Interviewer: The target is an antibiotic biosynthesis monooxygenase from a Rhodospirillales bacterium, and the binder is a nanobody, numbered sequentially along its chain.

Target: MAKFVVVVLFKAKPGHLEEIRSLMMANAEISVAEEENCYQFDVVRRQDDENAFIFYETYKDLASFEYHLTTDHSIAFNAKLKEMGDKTERIPMRCEMISG

Starting nanobody: EVQLQASGGGFVQPGGSLRLSCAASGATSNAVMMGWFRQAPGKEREFVSAISTSGDDTHYYADSVKGRFTISRDNSKNTVYLQMNSLRAEDTATYYCAWLFRLPGDEYEWYWGQGTQVTVSS

Modelled complex:
């Protein structure tokens, strides 16, 4: 069964990770805990760059992901990213699950 | 570019009703969610209600307002409404309308209107 998947490449400039770390982790943890249709939100750190992360997020459908964008935890994270400007980089990719 | 005009706030007694309106001007074809947030003094902004732009227009409500508030829209006027019934003192807040737009590059952005004050007091 196809599920809606978002993969995000995320990187903070050296020295700026701590400004966003708690909001980054809260967004992941609260999304799974409180959103009925957010099934998975994994945050992994690259082994070759302590400031580079990948988010692997799965949702029931596109509407469930767009609902996620209305939540306090996602808005807080994204508002902080906007405030930080070029101190962070983010490349979201919307995907279709083709396995499992 | 997109501008949101919120109106309809005011003073009301507990148990009363108010209807908020949020009219959008500019290019709105990429809007995917339209809704309301609120912020009480000394508290963080919180989600109140939103309507998605699906074929079925899915409606969302925070638990604290379910059964009392109703969101609706009029696409011909690019306007979203929030009917607030059975108002309580804890509903006192500045209410902000906000529209979520889908942008190129798999990005999204919230556009925020000016707040309108709702005060529920004896």
């Amino acid at each position: 069964m196809a599920k809606f998947v978002v993969v995000v490449l995320f990187k903070a400039k050296p020295g700026h990770l701590e400004e966003i770390r708690s909001l980054m982790m809260a967004n992941a943890e609260i999304s799974v805990a409180e959103e009925e249709n957010c099934y998975q939100f994994d945050v992994v750190r690259r082994q070759d760059d302590e400031n580079a992360f990948i988010f692997y997020e799965t949702y029931k459908d596109l509407a469930s992901f767009e609902y996620h964008l209305t939540t306090d935890h996602s808005i807080a994270f994204n508002a902080k990213l906007k405030e930080m400007g070029d101190k962070t980089e983010r490349i979201p990719m919307r995907c279709e699950m083709i396995s499992g | 570019e997109v501008q949101l005009q919120a109106s309809g706030g005011g003073f009301v007694q507990p148990g009363g009703s108010l209807r908020l309106s949020c009219a959008a001007s500019g290019a709105t074809s990429n809007a995917v969610m339209m809704g309301w947030f609120r912020q009480a003094p000394g508290k963080e902004r919180e989600f109140v209600s939103a309507i998605s732009t699906s074929g079925d227009d899915t409606h969302y409500y925070a638990d604290s307002v379910k059964g009392r508030f109703t969101i609706s829209r009029d696409n011909s006027k690019n306007t979203v409404y929030l009917q607030m019934n059975s108002l309580r003192a804890e509903d006192t807040a500045t209410y902000y309308c906000a529209w979520l737009f889908r942008l190129p590059g798999d990005e999204y952005e919230w556009y925020w209107g000016q707040g309108t004050q709702v005060t529920v007091s004896s």

Where do they meet?

Designer: Mainly on the target's helical stretch from L62 to I75, beside strand residues P92 and R94. Every structure and binding effect here is computed, not measured.

Interviewer: Take D106W/Y108L, in CDR3. D106 salt-bridges target R94, while Y108 lies against target F65, E66 and L69 and hydrogen-bonds to E66. How does binding shift?

Designer: Sharply downward in the prediction, with no reliable pose. Both polar links are removed, but neither swap can be singled out.

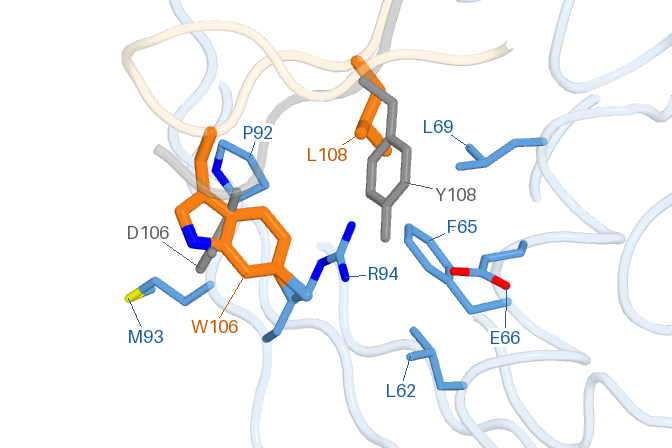
D106W/Y108L near target F65, E66, L69 and R94, with old side chains gray, new ones orange and target residues blue. These views use one predicted model apiece and draw its polar contacts as dashes; only those that persist from model to model count as bonds in the text.

Interviewer: CDR3's R102 sits near another positive charge, target R94. Does R102K damage binding?

Designer: No, predicted binding is stable. Lysine leaves the like charges close, and binder Y108 loses its contacts with target E66. The starting design remains the parent, our best so far.

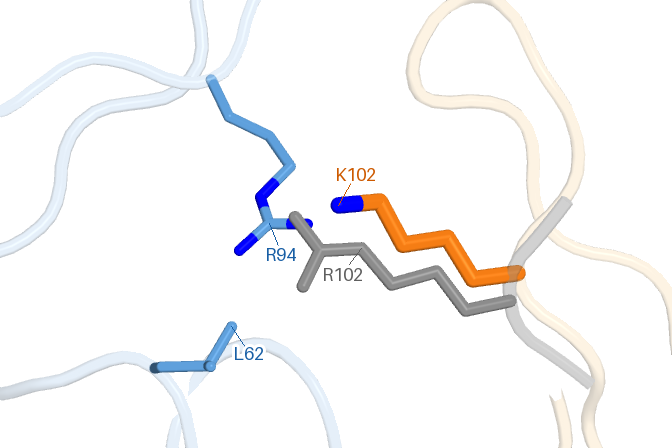
R102K beside target L62 and R94.

Interviewer: D106M/E107V replaces two CDR3 acids that touch target P92 and pair with R94 and R90, respectively. Can I use it without losing binding?

Designer: Yes, binding is expected to improve, and this becomes the parent. M106 nestles against target V6, F65, P92 and R94, while V107 makes no lasting contact. Covering that largely nonpolar patch may outweigh two salt bridges, though the swaps share the credit.

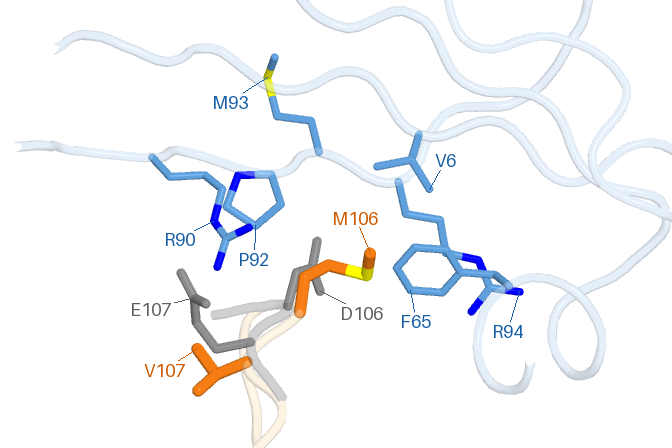
D106M/E107V with target V6, F65, R90, P92 and R94.

Interviewer: In this parent, CDR2's S54 touches target A63 and hydrogen-bonds to E66, and CDR3's L100 rests on target L69. How does S54A/L100V fare?

Designer: Far worse in the prediction, without a dependable pose. Losing the hydroxyl or shortening the leucine could each be responsible.

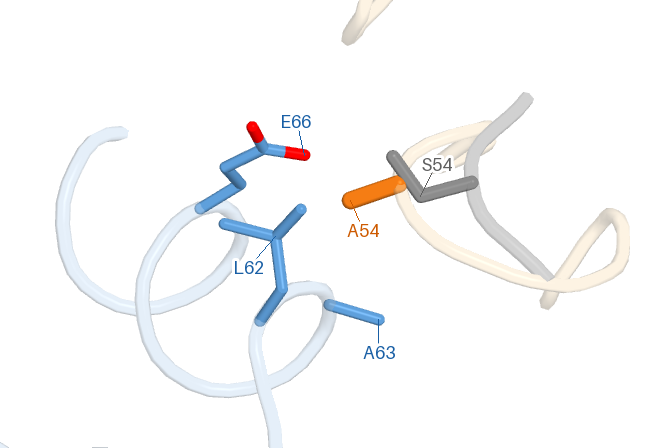
S54A near target L62, A63 and E66, with the variant laid onto the parent's pose.

Interviewer: L100Y/M106V changes that same leucine and the methionine covering target V6, F65, P92 and R94. Does binding move?

Designer: It falls steeply in the model, and no convincing pose emerges. Tyrosine may crowd target L69, or valine may be too short for the patch.

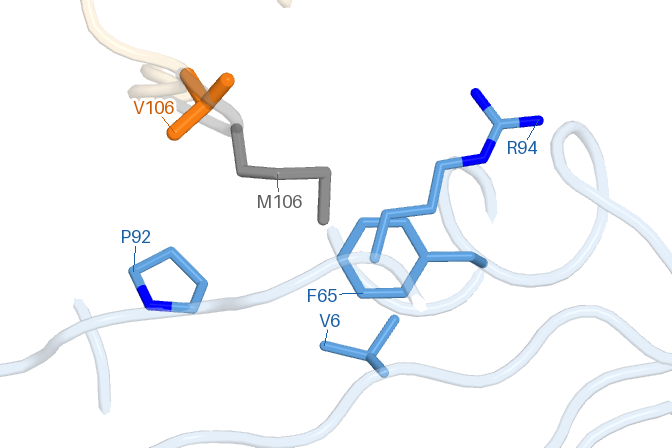
M106V near target V6, F65, P92 and R94, with the variant laid onto the parent's pose.

Interviewer: CDR1's M33 lies across target E66, Y67 and T70. Does M33R/Y108H, which also alters the tyrosine bonded to E66, hurt binding?

Designer: Yes, predicted binding suffers badly, and the placement is uncertain. Arginine might fit poorly where methionine packs, but the variant doesn't isolate that.

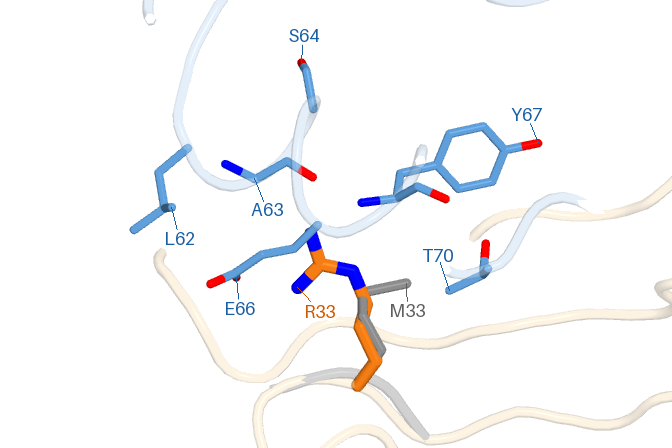
M33R near target E66, Y67 and T70, with the variant laid onto the parent's pose.

Interviewer: Is M33H/S54F safe for binding? Both positions contact target E66.

Designer: No, a large drop is predicted, with no trustworthy pose. Rigid rings replace a flexible chain and a small hydrogen-bond donor, and either might fit badly.

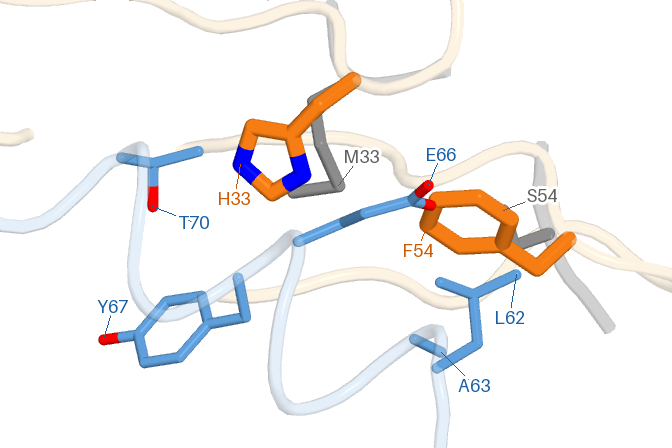
M33H/S54F near target A63, E66, Y67 and T70, with the variant laid onto the parent's pose.

Interviewer: How does Y108H alone compare, given the tyrosine's contacts with target F65, E66 and L69?

Designer: It fares worse in the prediction. Histidine keeps the hydrogen bond to E66 and touches L69 but misses F65, and binder S54 loses its contacts. The smaller ring probably fills the space less well.

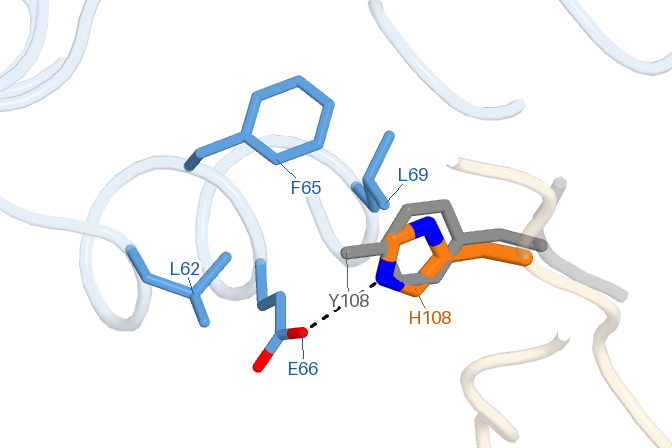
Y108H with target F65, E66 and L69.

Interviewer: In the current parent, R102 forms a salt bridge with target E66. Which way does R102Y move binding?

Designer: A long way down, as modelled. Tyrosine only grazes target P92, the nanobody shifts, and framework F47 loses its backbone hydrogen bond to target D72. The positive charge likely helps hold the pose.

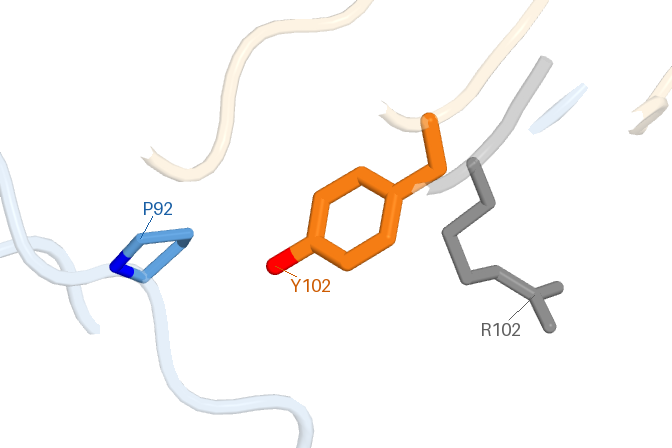
R102Y near target P92, with the old binder laid onto the new pose.

Interviewer: Y108G removes the side chain lying on target F65, E66 and L69. Is that harmful?

Designer: Yes, predicted binding suffers heavily, and no pose is credible. Glycine offers neither ring nor hydroxyl, and may also loosen CDR3.

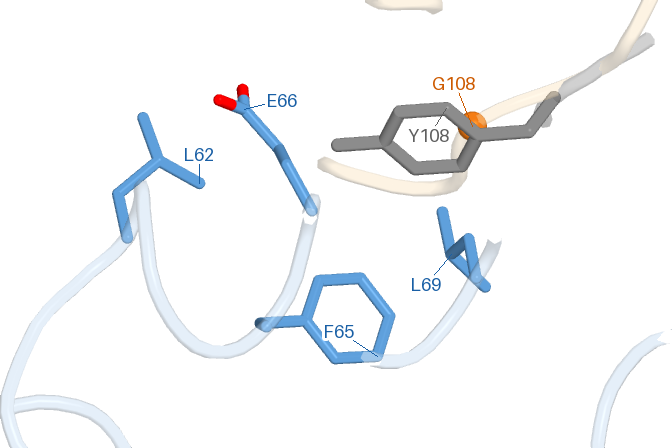
Y108G with target F65, E66 and L69.

Interviewer: CDR1's V32 touches target E66, as Y108 does. Can I enlarge both with V32I/Y108W and keep binding?

Designer: No, binding is expected to drop sharply, with no settled pose. Extra bulk around E66 may be the trouble, from either swap.

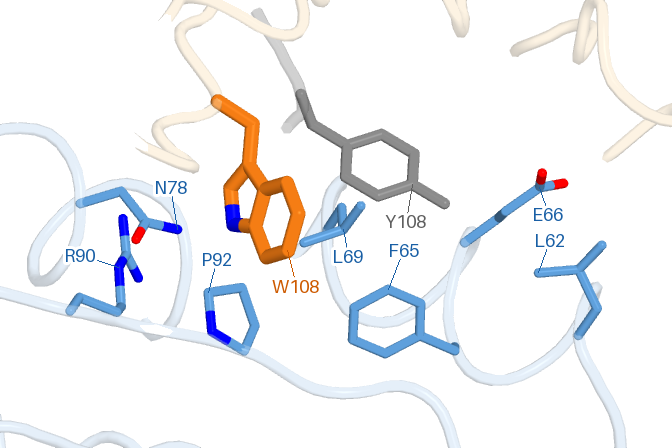
Y108W with target F65, E66, L69 and P92.

Interviewer: How does L100H fare, changing only the leucine on target L69?

Designer: Far worse computationally, with no reliable placement. A polar ring probably suits that greasy contact poorly.

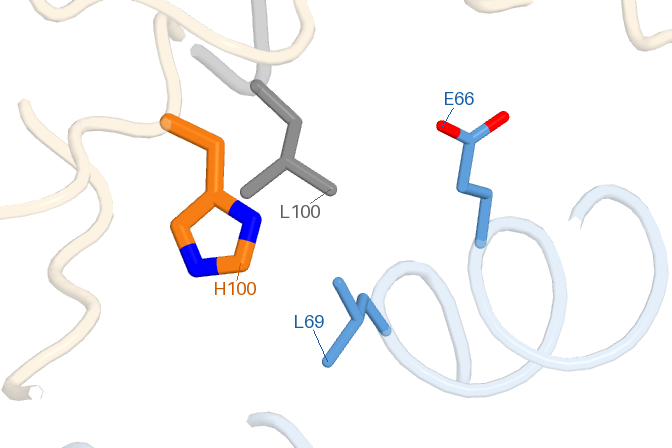
L100H beside target E66 and L69.

Interviewer: Y108F keeps the ring on target F65 and L69 but removes the hydroxyl bonded to E66. What happens to binding?

Designer: It shifts far downward in the prediction. The ring still meets F65 and L69 but leaves E66, which bonds to binder S52 and Y60 instead, and binder F47 loses target Y67 and D72. Since histidine keeps the hydrogen bond and costs less, that bond seems especially important.

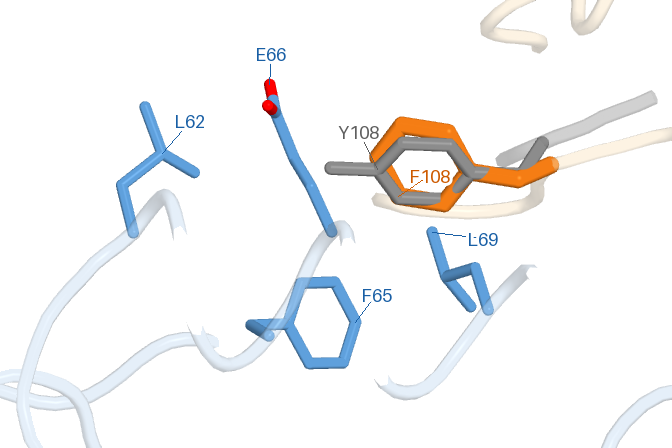
Y108F with target F65, E66 and L69.

Interviewer: Does S54T, at the serine touching target A63 and bonding to E66, damage binding?

Designer: It doesn't; predicted binding improves, making this the parent. Threonine keeps both contacts and also reaches target L62. Its extra methyl probably adds packing without sacrificing the hydroxyl.

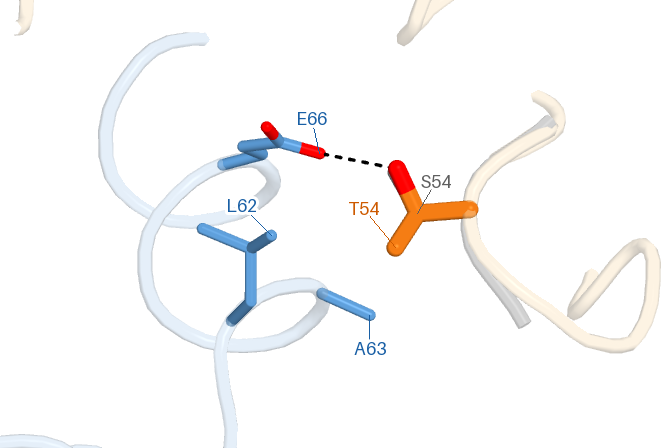
S54T with target L62, A63 and E66.

Interviewer: CDR2's S52 just brushes target A63, and Y108 still bonds to target E66. Will S52G/Y108F preserve binding?

Designer: No, a severe loss is predicted, and the pose is unresolved. Y108F was already costly alone, so glycine's share is unclear.

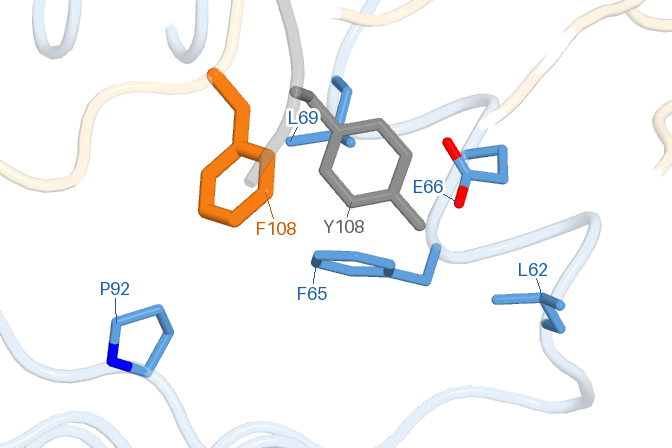
Y108F near target F65, E66, L69 and P92.

Interviewer: CDR3's W110 leans on target T70 and I75. How does W110L compare with the parent?

Designer: It fares better in the prediction and is kept. Leucine retains only I75, but binder L100 gains target E66 and T70, and framework W112 reaches I75. Binder T54 slips off target L62 and A63, and F47 off T70. The smaller side chain may let its neighbours settle closer.

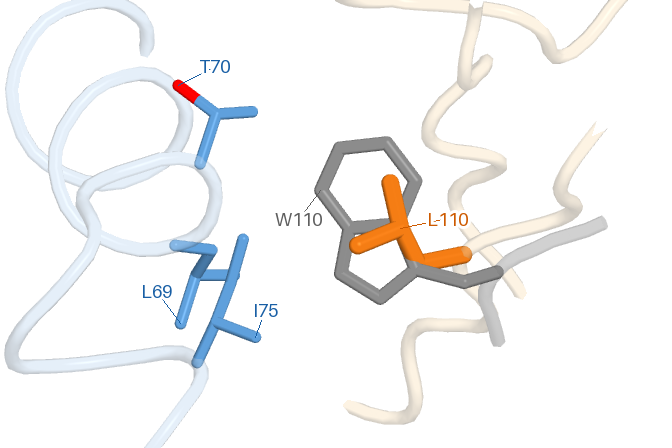
W110L with target L69, T70 and I75.

Interviewer: Which design is best overall?

Designer: The one carrying S54T/D106M/E107V/W110L, predicted to bind far better than the start, with a confidently modelled interface.

Final nanobody: EVQLQASGGGFVQPGGSLRLSCAASGATSNAVMMGWFRQAPGKEREFVSAISTTGDDTHYYADSVKGRFTISRDNSKNTVYLQMNSLRAEDTATYYCAWLFRLPGMVYELYWGQGTQVTVSS

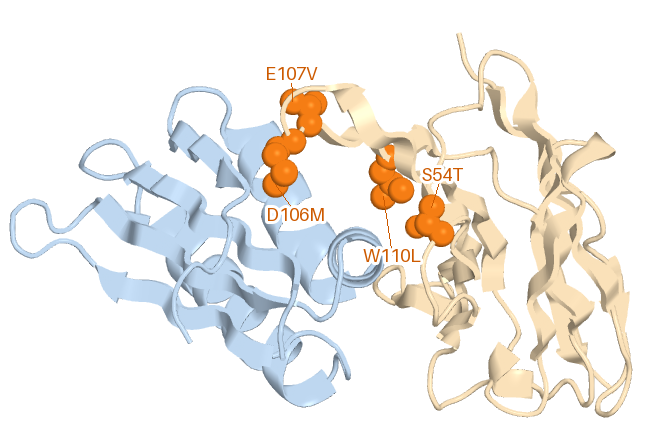
The final complex, with the target pale blue, the binder pale orange and side chains that differ from the start as orange spheres.

Interviewer: What does this target want from a binder?

Designer: The predictions favor surrounding target E66 with a positive charge at binder position 102 and a tyrosine at 108, whose hydroxyl bonds to it while the ring covers F65 and L69. At 54 they prefer threonine to serine, although its contacts fade in the final design.

Around that, they favor nonpolar packing: binder L100 on target L69 and T70, M33 on Y67 and T70, and M106, introduced together with V107, on the V6, F65 and P92 patch. At 110, leucine suits target I75 better than tryptophan, with framework F37 and W112 alongside.

They argue against replacing Y108, putting histidine at 100 or trading R102 for tyrosine. Changes to V32, M33, S52 and M106 also fare poorly, but only appear in pairs, so those warnings are less certain.